Side-chain swaps in a nanobody against an integrating conjugative element protein

The target was an integrating conjugative element protein from Gammaproteobacteria, or possibly one domain of it.

Target sequence: MIKLASFIFLSSVVIADFGSTVDLKHYIGNKQEASKPKQASIESVSKSLENKFPLNTKMNLGKVEQFEVSDKFKTLNMALISDEPAALNWLNRNYDKLKSSGAIIALIKVDTLQNYQQLNSIVTKAGLNLALLDSSIFDGEITSYPVLIQNGMVTQ

Starting nanobody, numbered sequentially rather than by an antibody scheme: QVQLQESGGGLVQAGGSLRLSCAASGRTFGFNIMGWFRQAPGKEREFVATVKLDGSSTVYADFVKGRFTLSRDNAKNMVYLQMNSLKPEDTAVYYCGAGFFGIDVTSPEAYDYWGQGTQVTVSS

Modelled complex:
């Protein structure tokens, strides 16, 4: 029997300019505290994480024409997705490109912790890296998803 | 989330036939492959057959040798495994799996959802 109660398995990926979205409020810089979390009770950690869901976005699911990003985002190598069927189909179609370039898969809209955990299992088994991300850092610049931010460009 | 339900297992004499069914239900993130694995007592889970749901390919394990045929009904999210000329060594629990990406389809790791299994017993 898998002892899920022993730990809540968070995405452990610390993106060079991103931390965990659970408590980092749009931070893109280095995560200073990447140490092991304090050993809070597993029930306490689970409840804290559930309070972060649903993760919502002001961005729209839709078509995107490519454009150059501002300097703020020039170094990103990241795809923005949701758990919606159209975004997941895009993820599947772009698998080879995302895998070979090492892009981080940022989940910007997801209804529940359970949905996140299941999608993370799928994505990680396929050799991709998933992170939760509050999309408000893109407000005013990126308005639709799914997209790839890479080499100074937003593409779809 | 996704639930997979196998049916059609049972006891059959060597040389006989069985047809296994697998129905997918529930919410899904989408899946693009469905297939069958089997596990005999004391052995590792073994690939049997899988199909890509876009219709592009069907893959069979070598030991099938034309004895098993995989078919699908995409409208109902079902796959069927017709098993003919059964041998005692085909005795196992047969598991239905479904996977999102379709990479390395003969590996159990390609499958993200699994049924609880259906027993097939072939008597000599």
């Amino acid at each position: 029997m898998i002892k899920l109660a022993s730990f809540i398995f968070l995405s452990s990926v610390v993106i060079a300019d991103f931390g965990s979205t659970v408590d980092l409020k749009h931070y893109i810089g280095n995560k200073q505290e990447a140490s092991k979390p304090k050993q809070a009770s597993i029930e306490s950690v689970s409840k804290s994480l559930e309070n972060k869901f649903p993760l919502n976005t002001k961005m729209n699911l839709g078509k995107v024409e490519q454009f150059e990003v501002s300097d703020k985002f020039k170094t990103l190598n990241m795809a923005l997705i949701s758990d919606e069927p159209a975004a997941l189909n895009w993820l599947n179609r772009n698998y080879d490109k995302l895998k070979s370039s090492g892009a981080i898969i940022a989940l910007i809209k997801v209804d529940t912790l359970q949905n996140y955990q299941q999608l993370n299992s799928i994505v990680t088994k396929a050799g991709l890296n998933l992170a939760l991300l509050d999309s408000s850092i893109f407000d005013g610049e990126i308005t639709s998803y799914p997209v790839l931010i890479q080499n100074g460009m937003v593409t779809q | 989330q996704v639930q997979l339900q196998e049916s059609g297992g049972g006891l059959v004499q060597a040389g006989g036939s069985l047809r296994l069914s697998c129905a997918a239900s529930g919410r899904t993130f989408g899946f693009n492959i469905m297939g069958w694995f089997r596990q005999a007592p004391g052995k590792e889970r073994e690939f049997v057959a899988t199909v890509k749901l876009d219709g592009s390919s069907t893959v069979y394990a070598d030991f099938v040798k034309g004895r098993f045929t995989l078919s699908r009904d995409n409208a109902k999210n079902m796959v069927y495994l017709q098993m003919n000329s059964l041998k005692p060594e085909d005795t196992a629990v047969y598991y239905c799996g479904a996977g999102f990406f379709g990479i390395d389809v003969t590996s159990p790791e390609a499958y993200d959802y699994w049924g609880q299994g259906t027993q097939v017993t072939v008597s000599s």

All structures, and every gain, loss or retention of binding, were computed rather than measured.

Round 1 introduced F101M/D112E into the nanobody's CDR3. F101 had rested against target L91, N92, Y95, I122, A126 and L128, while D112 had touched target I122 and formed a salt bridge with K125. Predicted affinity fell sharply. The variant could not be placed reliably on the target. Losing the ring from a largely hydrophobic patch, lengthening the acidic side chain, or both may have been responsible.

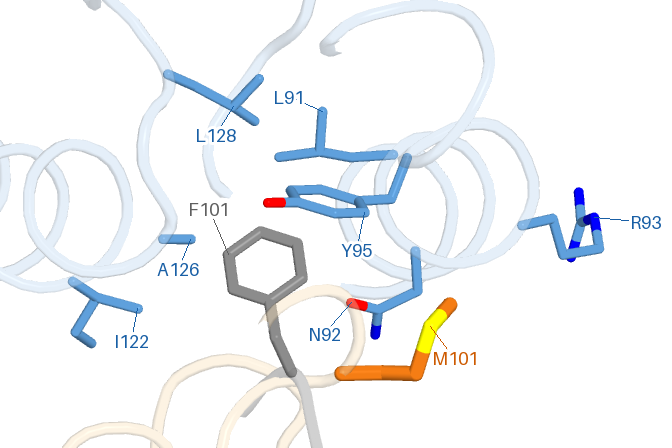
F101M near target L91, Y95, I122 and L128, with the old side chain in gray, the new one in orange and target residues in blue. Only one of the repeated predictions is pictured each time, with dashes for its possible hydrogen bonds; some don't hold up in repeat predictions, and the text doesn't count them.

Round 2 tried Y111W/Y113M in CDR3. The backbone of Y111 had hydrogen-bonded to target K125, and Y113 had grazed target I122. The variant ranked about level with the starting sequence, which remained the working design. W111 kept the bond, as expected of a main-chain interaction, and M113 brushed target Q118, apparently trading one marginal contact for another.

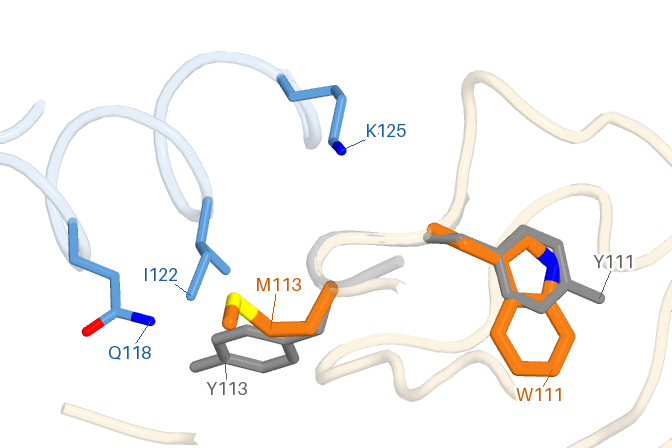
Y111W/Y113M beside target Q118, I122 and K125.

Round 3 made the single swap F29L in CDR1, where phenylalanine had contacted target D83, L88, N115, Q118 and L119. Predicted affinity rose, and the variant became the working design. L29 retained these neighbors except D83. A smaller hydrophobic group may have fitted the target leucines more comfortably without crowding the charged aspartate.

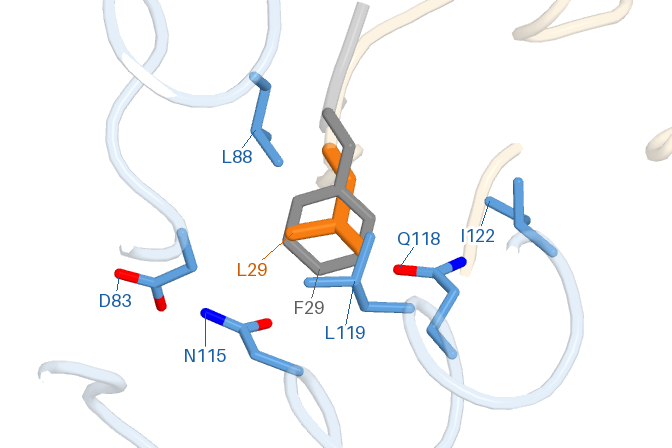
F29L among target D83, L88, N115, Q118 and L119.

Round 4 combined N32Y/F101T. N32, in CDR1, had only skimmed target N89 and N92, whereas F101 had covered the patch around target L91, Y95 and I122. The pair ranked far lower than the working design. No dependable binding geometry emerged. Threonine offers much less nonpolar surface than phenylalanine, a plausible cause, although the effect of the tyrosine could not be separated.

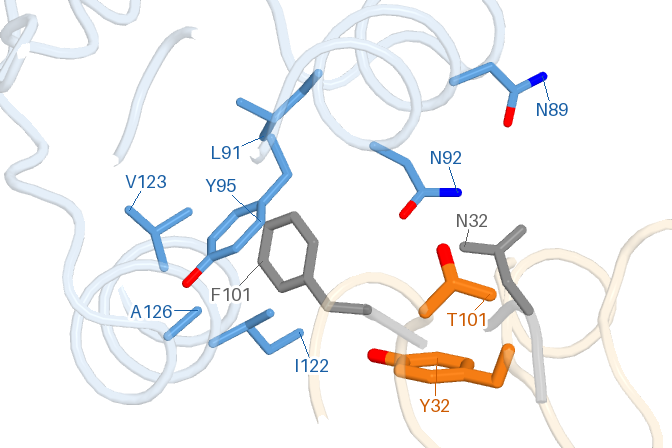
N32Y/F101T laid onto the earlier design's pose, near target N89, N92, Y95 and I122.

In round 5, I103T/D112W altered a CDR3 isoleucine that had leaned on target Y95 and the aspartate paired with target K125. A large decrease in predicted affinity followed. The modelled complex was too uncertain to yield contacts. Tryptophan cannot form a salt bridge and threonine is less hydrophobic than isoleucine, so either swap could have contributed.

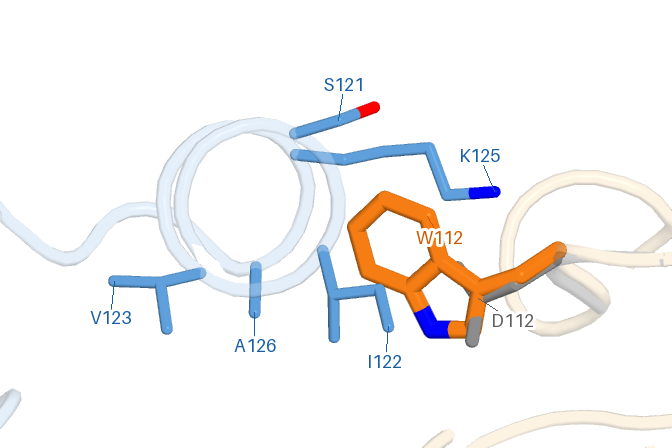
D112W superimposed on the earlier design's pose, near target I122, K125 and A126.

Round 6 tested F100L/D112E. F100, in CDR3, had lain against target L88, N92 and I122, and D112 still bridged to target K125. Predicted affinity fell steeply, and the nanobody's position on the target became uncertain. D112E was shared with round 1, suggesting that the salt bridge might not tolerate an extra methylene group, but neither round isolated that swap.

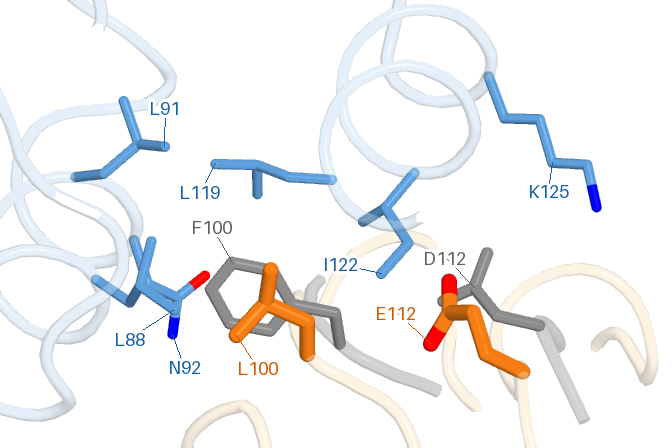
F100L/D112E with target L88, N92, I122 and K125.

Round 7 applied F101T alone, replacing the ring that met target L91, N92, Y95, I122 and A126. The variant ranked far lower and had no trustworthy bound arrangement. This swap was therefore sufficient for a large loss without N32Y. A short, partly polar side chain probably could not span this hydrophobic surface on the target's helices.

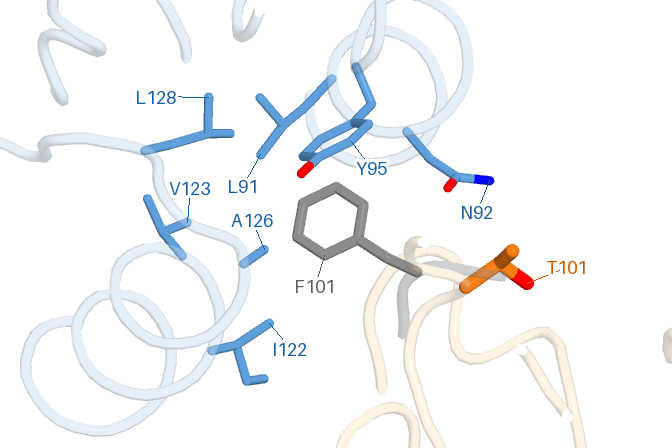
F101T overlaid on the earlier design's pose, facing target L91, Y95, I122 and A126.

Round 8 brought in T28Y/I103R. T28, in CDR1, had made no consistent target contact, and I103 had touched target Y95. Predicted affinity increased, and both swaps entered the working design. Y28 lay against target D83, N115 and Q118, hydrogen-bonding to D83 and the backbone of N115. R103 stayed on target Y95 and added a salt bridge to D96, consistent with arginine's long aliphatic stem and charged tip. Either set of new contacts could have accounted for the gain.

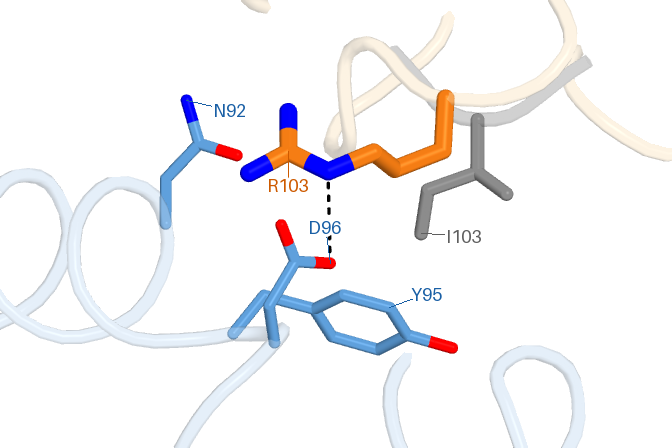
I103R alongside target N92, Y95 and D96.

The swaps in round 9 were L29W/F100H. In the working design, L29 now touched target Q118 and L119, and F100 touched target L88, L91 and I122. Predicted affinity decreased greatly. With no reliable complex to inspect, the cause remained conjectural: tryptophan may have been too bulky where leucine had outranked phenylalanine, and histidine too polar for its aliphatic neighbors.

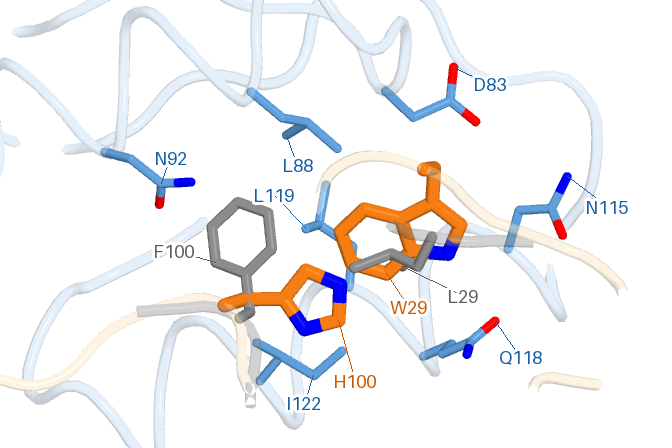
L29W/F100H near target L88, Q118, L119 and I122.

Round 10 paired F100L/Y113F. F100 had sat against target L88, L91 and I122, while Y113 had made only glancing contact with I122. This variant ranked higher and became the working design. L100 kept target L88 and I122, and F113, lacking the hydroxyl, settled against target Q118 and I122. CDR1 contacts also shifted: nanobody R27 gained a salt bridge to target D83 and both packing and a hydrogen bond with N115, while nanobody L29 left target Q118 and L119. The benefit may have come from closer packing at F113 or from this rearrangement. That F100L was tolerated here cast further suspicion on D112E in round 6, although the surrounding sequence differed.

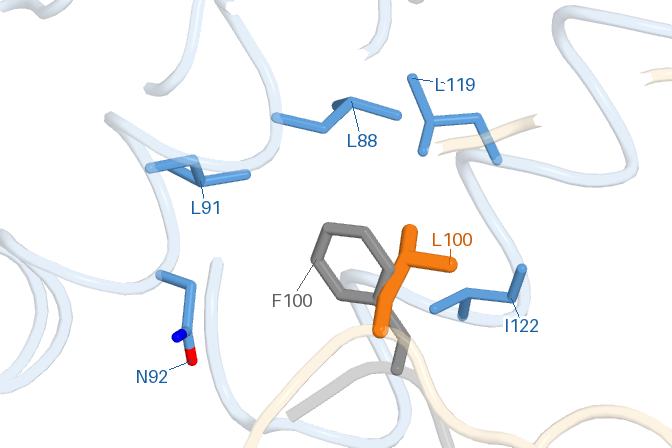
F100L amid target L88, L91, N92, L119 and I122.

Round 11 examined R27E/F101I. R27 had paired with target D83 and hydrogen-bonded to N115 and Q118, and F101 had occupied its patch around target Y95 and I122. The result was a large fall in predicted affinity. E27 retained only a faint contact with target N115. I101 stayed on the patch and reached target V123 but lost N92 and L128. Nanobody Y28 and L29 also lost contacts, and R103 gave up a bond to the backbone of target N92 while gaining A126. Charge repulsion from target D83 and removal of the flat ring were both plausible causes.

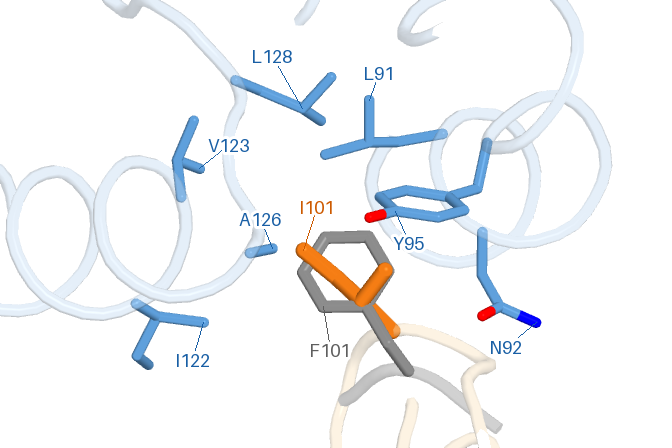
F101I with target L91, N92, Y95, I122, V123 and L128.

Round 12 placed Y28I/L29E in CDR1. By this stage Y28 rested on target P85 and L29 on target L88. The variant ranked lower. I28 had no persistent partner, and E29 lay against target P85 instead of L88. Hydrogen bonds from nanobody R27 to target Q118 and from nanobody R103 to the target N92 backbone also disappeared. Losing the ring against proline, or putting a charge in place of a hydrophobic contact, may have unsettled the loop.

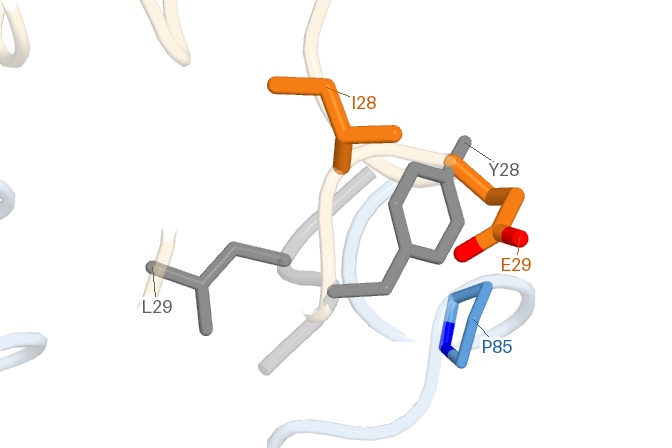
Y28I/L29E near target P85, with the old binder laid onto the new pose.

Round 13 consisted of F101Q, at the position contacting target L91, N92, Y95, I122, A126 and L128. Predicted affinity fell by a wide margin, and no bound orientation could be assigned with confidence. Glutamine reaches farther than threonine, but its flexible, polar side chain was presumably still a poor substitute for a rigid nonpolar ring.

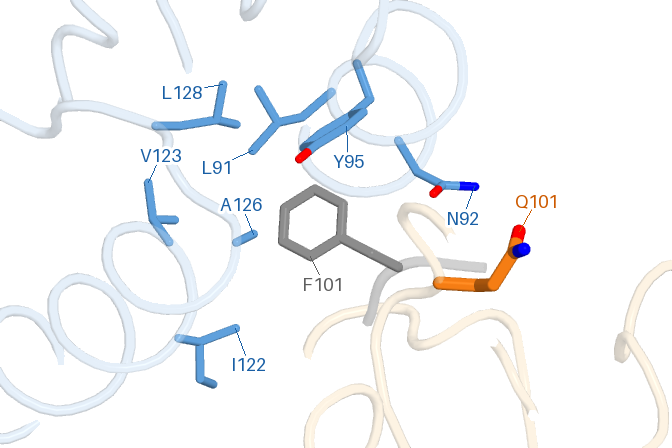
F101Q set onto the earlier design's pose, among target L91, Y95, I122 and L128.

Round 14 made the CDR1 swap N32S. N32 now lay against target N92 and hydrogen-bonded to it. Predicted affinity was essentially unchanged, and the working design kept asparagine. S32 only just reached target N92. The lost bond may have been worth little, as often happens when polar groups can bond to water instead.

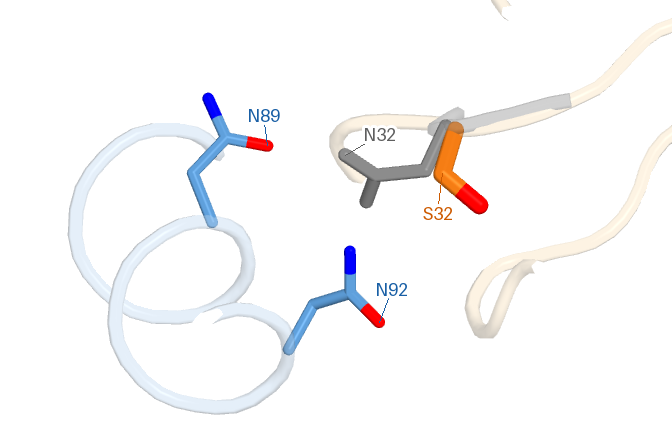
N32S next to target N89 and N92.

In round 15, L100V/G102F changed CDR3 on either side of F101. L100 had contacted target L88 and I122, and the backbone of G102 had hydrogen-bonded to target N92. The combination ranked far lower. V100 kept only target I122. F102 preserved the backbone bond and pressed against target N92, but neighboring R103 lost both its bond to the N92 backbone and its salt bridge with target D96. Valine may have been too short, or the new ring may have displaced the arginine.

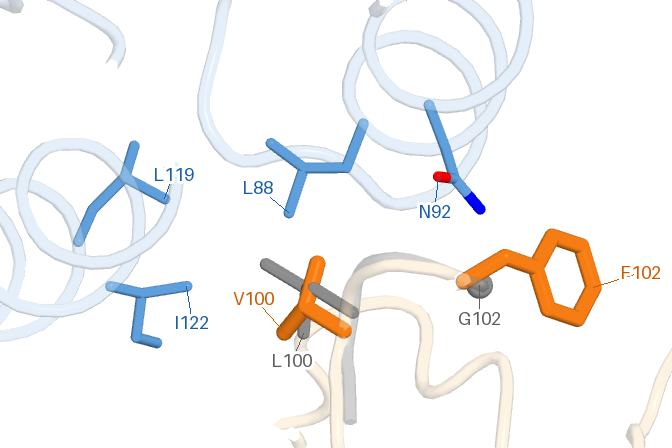
L100V/G102F beside target L88, N92, L119 and I122.

Round 16 tried R103L/E109A in CDR3. R103 had engaged target Y95, D96 and the backbone of N92, while E109 had bonded to target K125 through its own backbone. Predicted affinity decreased. A109 kept its bond. L103 touched target Y95 and A126 but made none of arginine's polar interactions, and nanobody G102 lost its bond to target N92. The contacts pointed to R103L as the likelier cause, though it was not tested alone.

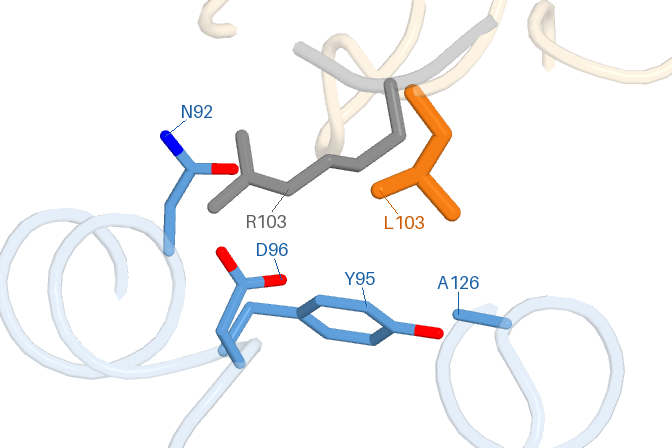
R103L near target N92, Y95, D96 and A126.

Round 17 tested Y111W by itself, at a residue whose contact was a main-chain hydrogen bond to target K125. The variant ranked lower. W111 maintained that bond and nanobody L29 gained contact with target Q118, so the contacts did not explain the decrease. The neutral result in round 2 had involved a partner swap and an earlier sequence.

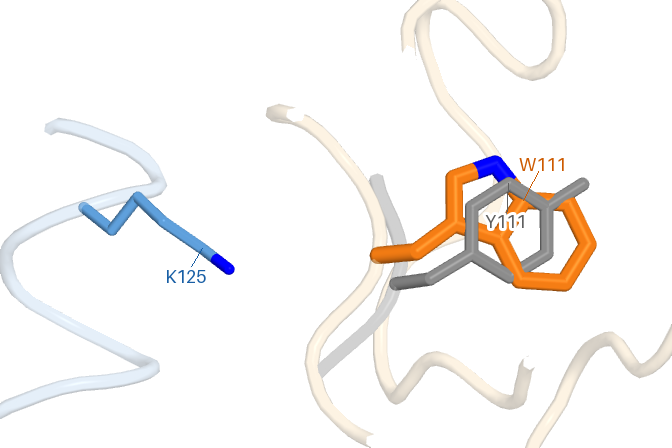
Y111W beside target K125.

Round 18 introduced F101Y, adding a hydroxyl to the ring surrounded by target L91, N92, Y95, I122, A126 and L128. Predicted affinity decreased sharply, and the complex could not be modelled reliably. An aromatic ring alone was evidently insufficient. The hydroxyl may have lacked room or been buried without a hydrogen-bonding partner.

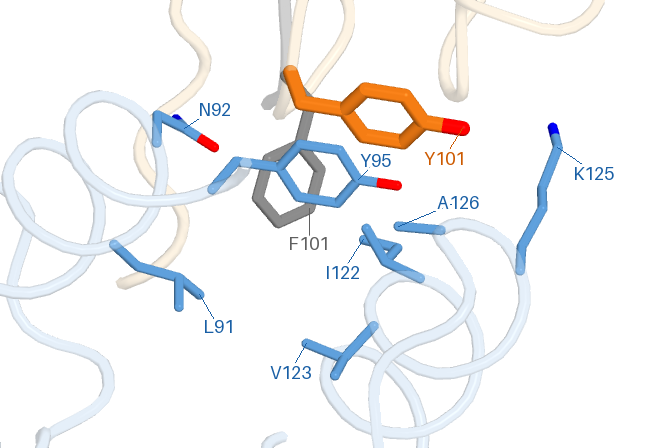
F101Y among target L91, Y95, I122, V123 and A126.

The best design overall was the working design from round 10, carrying T28Y/F29L/F100L/I103R/Y113F. It ranked far higher than the starting nanobody, and its interface was predicted with confidence.

Final sequence: QVQLQESGGGLVQAGGSLRLSCAASGRYLGFNIMGWFRQAPGKEREFVATVKLDGSSTVYADFVKGRFTLSRDNAKNMVYLQMNSLKPEDTAVYYCGAGLFGRDVTSPEAYDFWGQGTQVTVSS

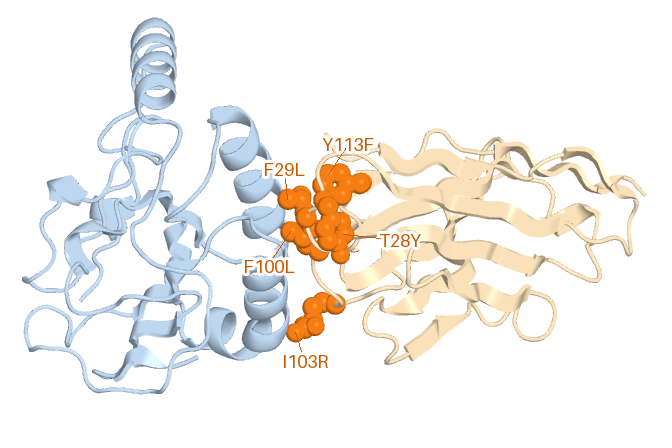
The whole final complex, with the target in pale blue, the nanobody in pale orange and side chains differing from the start as orange spheres.

Taken together, the predictions favored a binder that laid closely fitted hydrophobic CDR3 side chains across target L88, L91, Y95, I122, A126 and L128. The clearest preference was for phenylalanine at nanobody position 101. Threonine, glutamine and tyrosine each lowered predicted affinity greatly on their own, and variants pairing methionine or isoleucine with another swap also ranked far lower. Leucine at 100 and phenylalanine at 113, favored as a pair, completed the packing around target I122. In CDR1, leucine was preferred to phenylalanine at 29, and tyrosine at 28, adopted together with R103, ended up against target P85.

Around this core, the predictions favored complementary charges: nanobody R27 opposite target D83, R103 opposite target D96, and D112 opposite target K125. Every variant replacing one of these ranked lower, including those with the conservative D112E, although each also carried another swap. Nanobody G102, E109 and Y111 bonded through their backbones, yet tryptophan at 111 was still disfavored in the final sequence, whereas position 32 accepted serine as readily as asparagine. The change most clearly to be avoided was replacing F101. On the weaker evidence of paired swaps, the predictions also argued against a very bulky or acidic residue at 29, a shorter or more polar one than leucine at 100, and a large side chain at 102.